# Designing an antibody Fv against a bacterial anti-sigma factor antagonist

An arginine near the end of a helix is the landmark of this site on the target, a bacterial anti-sigma factor antagonist, and both chains of the starting antibody reach it. All structures and binding effects described here come from computation, not experiment.

Target: MSLSIHIDPLEDHWVLKLDGGLDYSECASFRMTVDRVLRDAPPSTIIDLTGVDYLDSSGLGLLLSLSKEYGATGGRLVLVTNEVVDNILELTRLSSIFSTAPGVEEARQMLADTARL

Starting design: VH: EVKLLESGPGLVQPSQTLSLTCTVSGFSLSRYGFSWVRQPPGKGLEWIAAINPLGRLYYNSALKSRLSINRDTSKSQVFLKMNSLQTEDTAIYFCTRPSNWEKSDYWGPGTMVTVSS VL: DIQMTQSPPSLSASLGDKVTITCQASQDVQQFVAWYQQKPGKAPRQLIRYADRLSLGTPSRFSGSGSGRDFSFSISNVASEDIASYYCLQDFDDYTFGAGTKLEIK

Folding the sequences together gives this model.
Amino acid sequence: MSLSIHIDPLEDHWVLKLDGGLDYSECASFRMTVDRVLRDAPPSTIIDLTGVDYLDSSGLGLLLSLSKEYGATGGRLVLVTNEVVDNILELTRLSSIFSTAPGVEEARQMLADTARL
Amino acid sequence: EVKLLESGPGLVQPSQTLSLTCTVSGFSLSRYGFSWVRQPPGKGLEWIAAINPLGRLYYNSALKSRLSINRDTSKSQVFLKMNSLQTEDTAIYFCTRPSNWEKSDYWGPGTMVTVSS
Amino acid sequence: DIQMTQSPPSLSASLGDKVTITCQASQDVQQFVAWYQQKPGKAPRQLIRYADRLSLGTPSRFSGSGSGRDFSFSISNVASEDIASYYCLQDFDDYTFGAGTKLEIK
């Protein structure tokens, strides 16, 4: 299983676009990338999972760990999902744990709406 | 206006411990990463230690056993401690707040540390 | 333990020249290379980050490119204020500077 990660540092957030599978073998690479991203403030991040066609328990566990880390900084983590990822989140009863959006622009709007409040 | 200023002992003897302080102003210390970078006279730059906004620590692997970095947010200070000084540790020591996509990097003017018997 | 091999170690240019400096990483560092300028007697300043993004306040005559292991930095229309040493930095896994390139204007 392979994963490619495209990184786009924007004005007040990161966009990390994942393509491929997020499984046990890819978690270390993804963790290194997010650790590098978190060295730069601000810590808000959009993880674009629309290109993810496989997500196992290791990948899901990593996403949960990241959600906890972002919460500890006062930053936000938003997942942009597809049908595969949405189904996994529902089957595992994790839909309410994550902030999710159907697209990157919707995710940016969620971040902007919070900043206005 | 962001400002960083290093302070330290100037002259120390081999085997002693170096203690450096970076005093910052113009921003909240807890929201940014910080680093120490040194430069031996007439030589290149060497990144020696960092602390990210989450408190995660990084040390140059060649120096790791002798280094510690920490911060005191209430005093707006970042600290570097280096044990077992050698003459090769003679350098200008800079503190820096590294850039992100929105913010310039900021550096102190540097403080010279001479390790001489 | 990532090494950054920077070349050349020095260069001499005329005003208005274009100069290019390169860095090669010993391992894949993705886009996480920055370029620093250090004028004589001063602290360094970052000019470029993420391989090709100008840091705030960097003149557009500076540029960067590359990904993976091979990176380039260029100055178009070299000016007298560009007299400095230039360093690449990878910060993907720990931090490693290149050895530096001293630019002189003749």
């Amino acid at each position: 299983m392979s994963l490619s990660i495209h990184i786009d540092p924007l004005e007040d957030h990161w966009v990390l676009k994942l393509d491929g599978g997020l499984d046990y073998s890819e978690c270390a690479s993804f963790r290194m990338t997010v650790d590098r991203v978190l060295r730069d403030a601000p810590p808000s991040t959009i993880i674009d999972l629309t290109g993810v066609d496989y997500l196992d328990s290791s990948g899901l566990g990593l996403l949960l760990s990241l959600s906890k880390e972002y919460g500890a900084t006062g930053g936000r983590l938003v997942l942009v999902t597809n049908e595969v990822v949405d189904n996994i989140l529902e089957l595992t009863r994790l839909s309410s744990i994550f902030s999710t959006a159907p697209g990157v622009e919707e995710a940016r709007q969620m971040l902007a709406d919070t900043a206005r409040l | 206006e962001v400002k960083l200023l290093e302070s330290g002992p100037g002259l120390v003897q081999p085997s002693q411990t170096l203690s450096l302080t970076c005093t910052v102003s113009g921003f909240s210390l807890s929201r940014y990463g910080f680093s120490w970078v040194r430069q031996p006279p007439g030589k290149g730059l060497e990144w020696i230690a960092a602390i990210n906004p989450l408190g995660r620590l990084y040390y140059n692997s060649a120096l790791k056993s002798r280094l510690s970095i920490n911060r005191d947010t209430s005093k707006s200070q970042v600290f570097l401690k280096m044990n077992s000084l050698q003459t090769e540790d003679t350098a200008i020591y800079f503190c820096t707040r590294p850039s992100n996509w929105e913010k310039s990097d900021y550096w102190g003017p540097g403080t010279m540390v001479t390790v001489s018997s | 333990d990532i090494q950054m091999t920077q070349s050349p170690p020095s260069l001499s240019a005329s005003l208005g020249d274009k100069v290019t400096i390169t860095c090669q990483a010993s391992q894949d560092v993705q886009q996480f290379v920055a370029w620093y300028q250090q004028k004589p007697g001063k602290a360094p300043r970052q000019l470029i980050r993420y391989a090709d993004r100008l840091s705030l306040g960097t003149p557009s005559r500076f540029s960067g490119s590359g990904s993976g292991r091979d990176f380039s930095f260029s100055i178009s229309n070299v000016a007298s204020e560009d007299i400095a040493s230039y360093y690449c930095l990878q910060d993907f896994d720990d931090y490693t500077f290149g050895a530096g390139t001293k630019l002189e204007i003749k």

Numbering is sequential along each chain. The landmark, target Arg39, shares its helix with Met32, Thr33 and Arg36, beside a strand surface bearing Ile7, Pro9 and Trp14. Each variant is built on the current lead, initially the starting design, and compared with it.

## 1. Light-chain Gln31Glu + Phe92Tyr

In CDR-L1, Gln31 grazes target Ile7 and Pro9; in CDR-L3, Phe92 rests on target Met32. Predicted affinity is higher, and both swaps carry forward. Tyr92 keeps the methionine contact, while Glu31 only brushes target His6. Contacts elsewhere are both gained and lost, leaving the cause unclear.

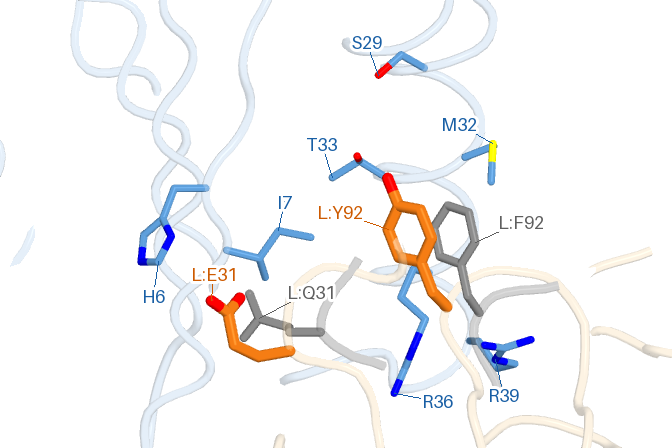
Light-chain Gln31Glu + Phe92Tyr near target His6 and Met32, with old side chains gray, new ones orange and target residues blue. Dashes in these pictures mark polar contacts in a single prediction; some don't hold up in repeat predictions, and the text doesn't count them.

## 2. Heavy-chain Arg56Asn + Trp101Thr, light-chain Phe32Asp

Arg56 forms a salt bridge with target Glu69, Trp101 lies against target Glu11 and Pro43, and Phe32 contacts target Ile7, Trp14 and Arg36. The variant is far less likely to bind, by the model, and finds no reliable pose. Placing a charge against largely nonpolar neighbours at light-chain 32 is one plausible cost.

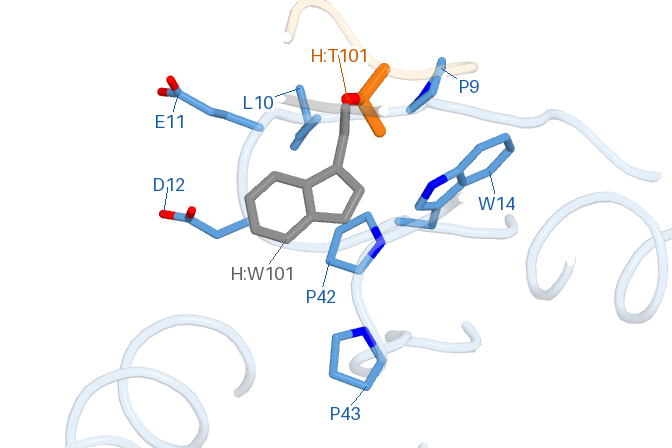
Heavy-chain Trp101Thr near target Glu11 and Pro43.

## 3. Heavy-chain Asn52Tyr + Tyr58Glu, light-chain Phe32Asp

In CDR-H2, Asn52 hydrogen-bonds to the backbone of target Leu38 and Tyr58 leans on target Arg39; Phe32 again touches target Ile7, Trp14 and Arg36. Predicted affinity is much lower, with no dependable placement. The recurring Phe32Asp is suspect, though its companions may contribute.

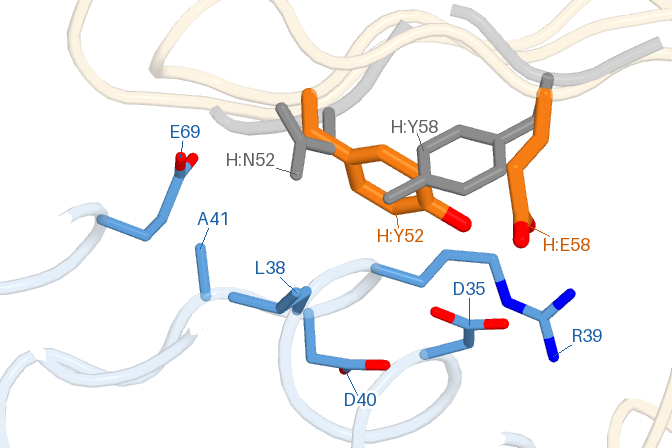
Heavy-chain Asn52Tyr + Tyr58Glu laid onto the earlier pose, near target Leu38 and Arg39.

## 4. Heavy-chain Pro53Gln, light-chain Asp91Asn

Pro53 touches target Ala41. Asp91 forms a salt bridge with target Arg36 and backbone hydrogen bonds with Arg36 and Arg39. A much weaker binder is expected, and its position is uncertain. Asparagine resembles aspartate in shape but is neutral, so the missing charge may matter.

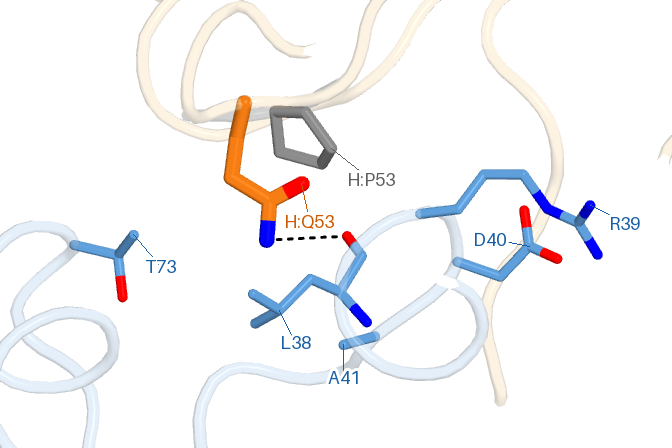
Heavy-chain Pro53Gln near target Ala41.

## 5. Light-chain Phe32Tyr + Asp93Thr

Phe32 sits among target Ile7, Trp14 and Arg36, and Asp93 meets target Met32. This pair is predicted to bind far worse, without a convincing pose. Even one added hydroxyl may be hard to accommodate at light-chain 32, although Asp93Thr could also be responsible.

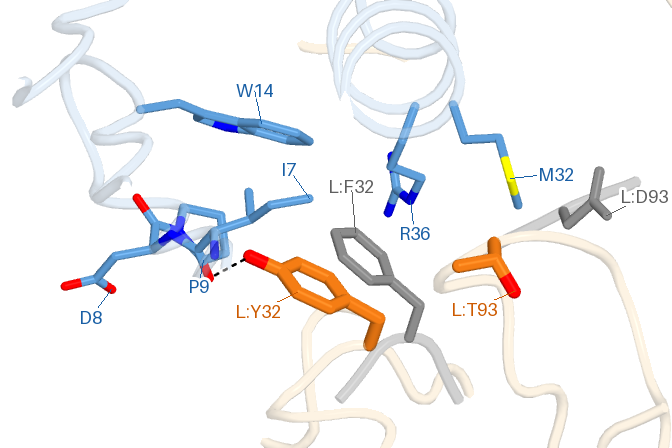
Light-chain Phe32Tyr + Asp93Thr near target Ile7, Trp14, Met32 and Arg36.

## 6. Heavy-chain Tyr58Trp, light-chain Tyr92His

Tyr58 lies against target Arg39, and Tyr92 against target Met32. Predicted affinity is much lower. Trp58 makes no lasting contact and His92 only skims target Arg36 and Arg39, suggesting that neither new ring fits the helix as tyrosine does.

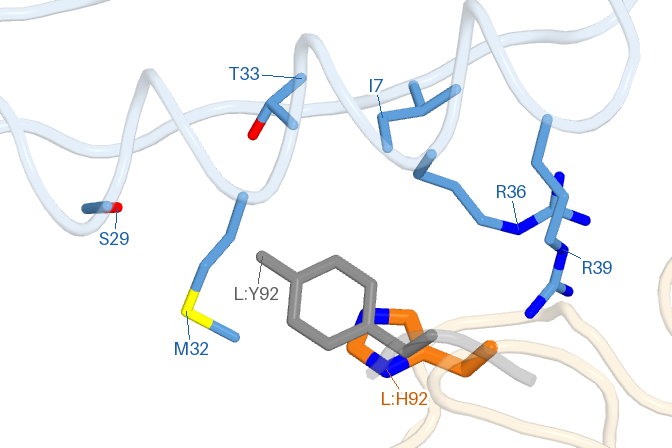
Light-chain Tyr92His near target Met32, Arg36 and Arg39.

## 7. Heavy-chain Trp101Pro, light-chain Asp94Gly

From CDR-H3, Trp101 reaches target Glu11 and Pro43, while Asp94 just brushes target Arg39. By the model, the variant is far less likely to bind. Pro101 meets target Glu11 and Trp14, Gly94 holds no contact, and the pose shifts, costing CDR-H2 contacts with target Leu38 and Ala41. Glycine may loosen CDR-L3.

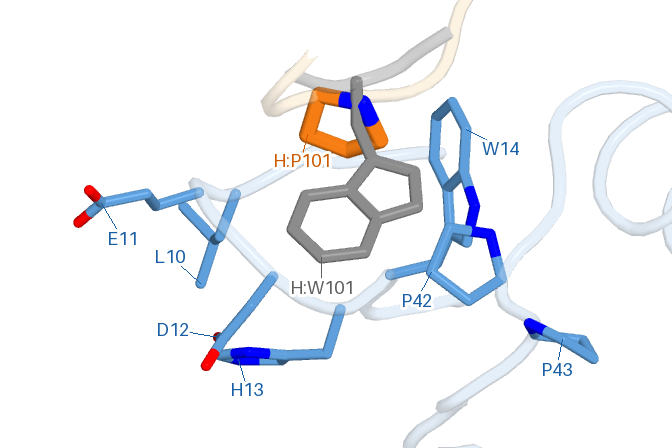
Heavy-chain Trp101Pro near target Glu11, Trp14 and Pro43.

## 8. Heavy-chain Pro53Lys + Trp101Pro

Pro53 rests on target Ala41, and Trp101 on target Glu11 and Pro43. The pair is expected to be a stronger binder and becomes the current lead. Lys53 adds a hydrogen bond to the Ala41 backbone, and Pro101 settles against target Pro9, Leu10 and Glu11. Proline can evidently suit this position, which casts suspicion on Asp94Gly in variant 7.

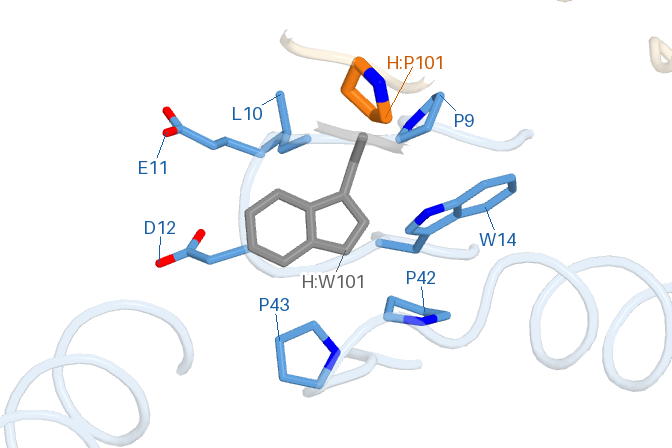
Heavy-chain Trp101Pro near target Pro9, Leu10 and Glu11.

## 9. Heavy-chain Lys53Arg, light-chain Phe32Tyr + Tyr95Val

Lys53 bonds to the target Ala41 backbone, Phe32 contacts target Ile7, Trp14, Thr33 and Arg36, and Tyr95 lies along target Arg39. Predicted affinity is far lower, and no credible pose emerges. Phe32Tyr is again implicated, but valine may also be too short to reach the arginine.

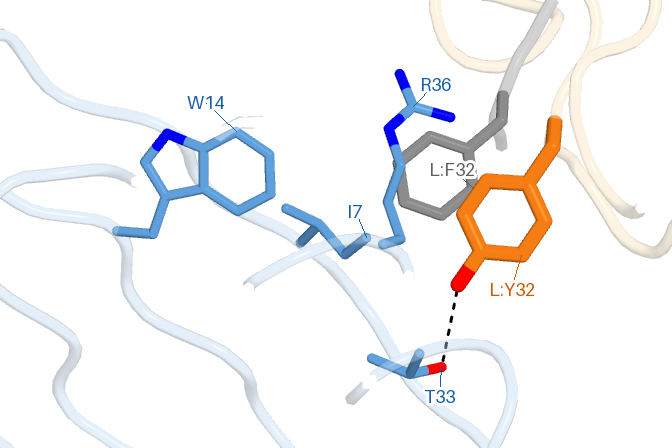
Light-chain Phe32Tyr near target Ile7, Trp14, Thr33 and Arg36.

## 10. Light-chain Gln30Phe + Tyr92Phe

Both old residues hydrogen-bond to target Thr33; Tyr92 also contacts target Met32 and bonds to the Ser29 backbone. Predicted affinity is essentially unchanged, so the current lead stays. Phe30 lies on target Ile5 and Ile7, and Phe92 on target Met32 and Arg36. New packing perhaps offsets the lost hydrogen bonds.

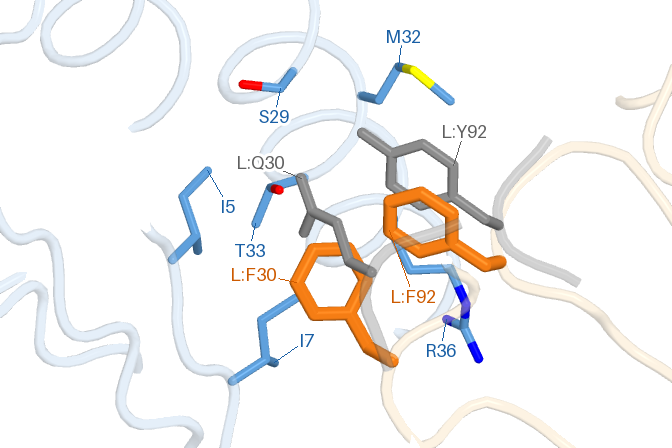
Light-chain Gln30Phe + Tyr92Phe near target Ile5, Ile7, Met32 and Thr33.

## 11. Light-chain Tyr50Arg + Tyr92Met

Tyr50, in CDR-L2, covers target Ile7, Pro9 and Trp14, while Tyr92 engages target Ser29, Met32 and Thr33. The variant is predicted to bind worse. Met92 still packs, against target Ile7, Met32 and Arg36, but Arg50 retains only Pro9, adding a hydrogen bond to its backbone. That bond probably cannot replace a ring on this nonpolar patch.

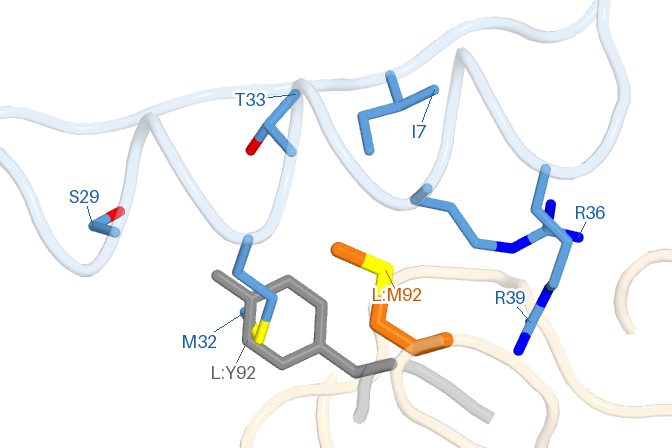
Light-chain Tyr92Met near target Ile7, Met32 and Arg36.

## 12. Light-chain Tyr92Ala + Asp93Tyr

Both old residues touch target Met32, and Tyr92 also bonds to target Ser29 and Thr33. A weaker binder is expected. Ala92 hardly reaches the helix, while Tyr93 contacts Met32 and makes a backbone hydrogen bond with target Arg39. A ring one position along apparently fails to compensate.

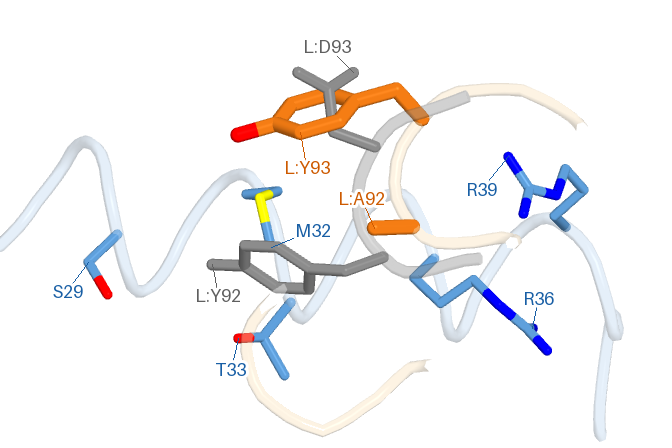
Light-chain Tyr92Ala + Asp93Tyr near target Met32 and Arg39.

## 13. Heavy-chain Tyr58Leu, light-chain Tyr95His

Both tyrosines press against target Arg39. The variant is predicted to bind much worse. Leu58 keeps its contact, whereas His95 nearly loses touch. Tyrosine's broad face may suit the arginine better than either smaller side chain.

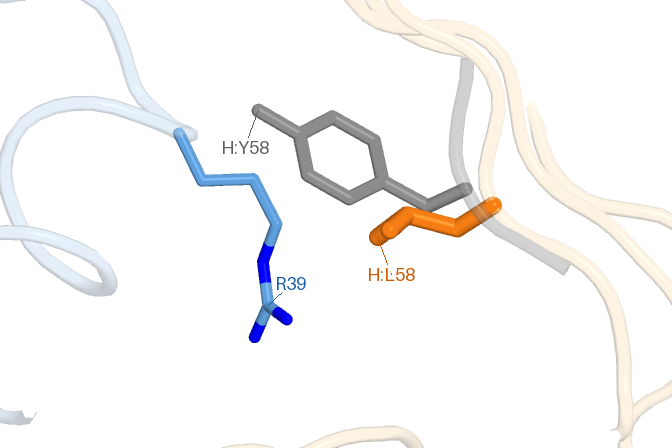
Heavy-chain Tyr58Leu beside target Arg39.

## 14. Heavy-chain Lys53Arg, light-chain Phe32Ile

Lys53 engages target Ala41, and Phe32 spans target Ile7, Trp14, Thr33 and Arg36. The model rates binding far less likely and cannot place the antibody reliably. Light-chain 32 may need a flat ring as well as hydrophobicity, though Lys53Arg also features in variant 9.

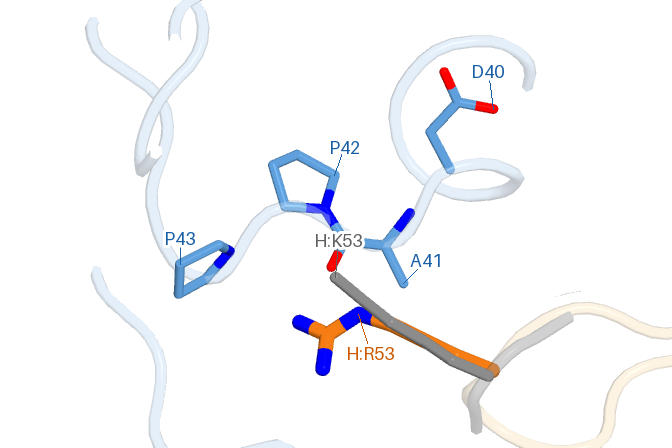
Heavy-chain Lys53Arg laid onto the earlier pose, near target Asp40 and Ala41.

## 15. Heavy-chain Pro101Leu, light-chain Tyr50Asn

Pro101 contacts target Pro9, Leu10 and Glu11; Tyr50 covers target Ile7, Pro9 and Trp14. Predicted affinity is much lower. Leu101 keeps proline's partners, but Asn50 reaches only Pro9. As in variant 11, losing the ring seems costly, although proline's rigidity may also be missed.

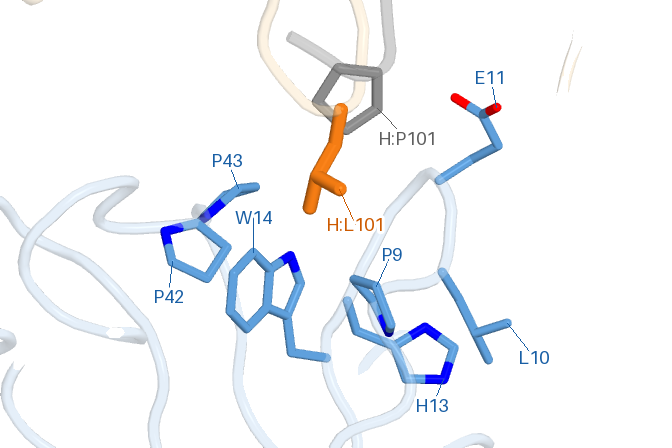
Heavy-chain Pro101Leu near target Pro9, Leu10 and Glu11, with the old binder laid onto the new pose.

## 16. Heavy-chain Lys53Pro, light-chain Glu31Ile + Tyr92Phe

Lys53 bonds to the target Ala41 backbone, Glu31 now hydrogen-bonds to target His6, and Tyr92 engages target Ser29, Met32 and Thr33. The variant is predicted to bind better, and all three swaps are kept. In a shifted pose, Ile31 packs against target Ile7 and Pro9, Pro53 touches Ala41, and Phe92 meets Met32 and Arg36, its backbone bonding to Arg39. The other swaps restore starting residues, so Ile31's nonpolar fit is an attractive explanation, though not an isolated one.

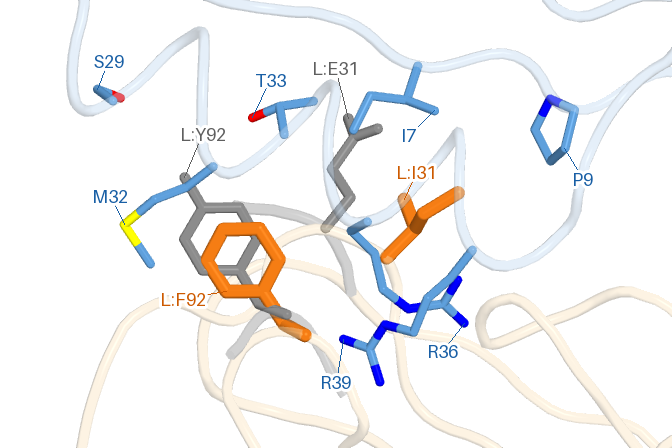
Light-chain Glu31Ile + Tyr92Phe near target Ile7, Pro9, Met32 and Arg36.

## What the target asks of a binder

Variant 16 is the best design overall: VH: EVKLLESGPGLVQPSQTLSLTCTVSGFSLSRYGFSWVRQPPGKGLEWIAAINPLGRLYYNSALKSRLSINRDTSKSQVFLKMNSLQTEDTAIYFCTRPSNPEKSDYWGPGTMVTVSS VL: DIQMTQSPPSLSASLGDKVTITCQASQDVQIFVAWYQQKPGKAPRQLIRYADRLSLGTPSRFSGSGSGRDFSFSISNVASEDIASYYCLQDFDDYTFGAGTKLEIK

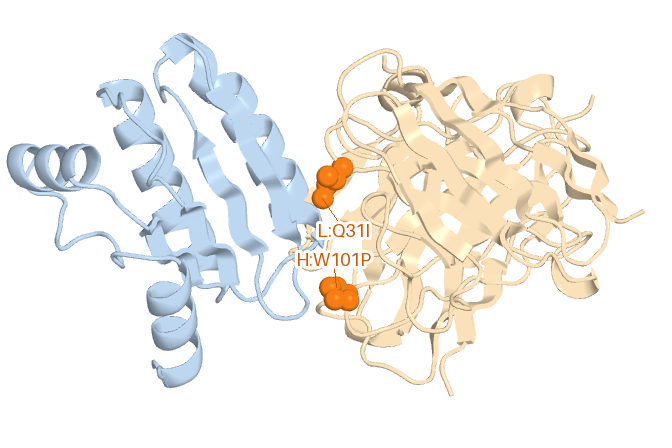
The final complex, target pale blue and binder pale orange, with side chains that differ from the start as orange spheres.

It differs from the start only by heavy-chain Trp101Pro and light-chain Gln31Ile, yet its predicted affinity is far higher and its interface is confidently modelled. Because swaps always come in groups, individual preferences remain inferences.

Over target Ile7, Pro9 and Trp14, the predictions favor a largely nonpolar cover of light-chain Ile31, Phe32 and Tyr50, with compact heavy-chain Pro101 near target Glu11. Along the helix, they favor light-chain Asp91 paired with target Arg36, phenylalanine or tyrosine at light-chain 92 against target Met32, and heavy-chain Tyr58 and light-chain Tyr95 against target Arg39. Light-chain Arg49 and Arg53, never varied, add salt bridges to target Asp40 and Asp8, respectively.

The predictions discourage replacing light-chain Phe32 above all, since every variant that does so lacks a reliable pose. They also argue against neutralising light-chain Asp91, placing glycine at light-chain 94, or giving up the tyrosines that cover the target's strand surface and Arg39.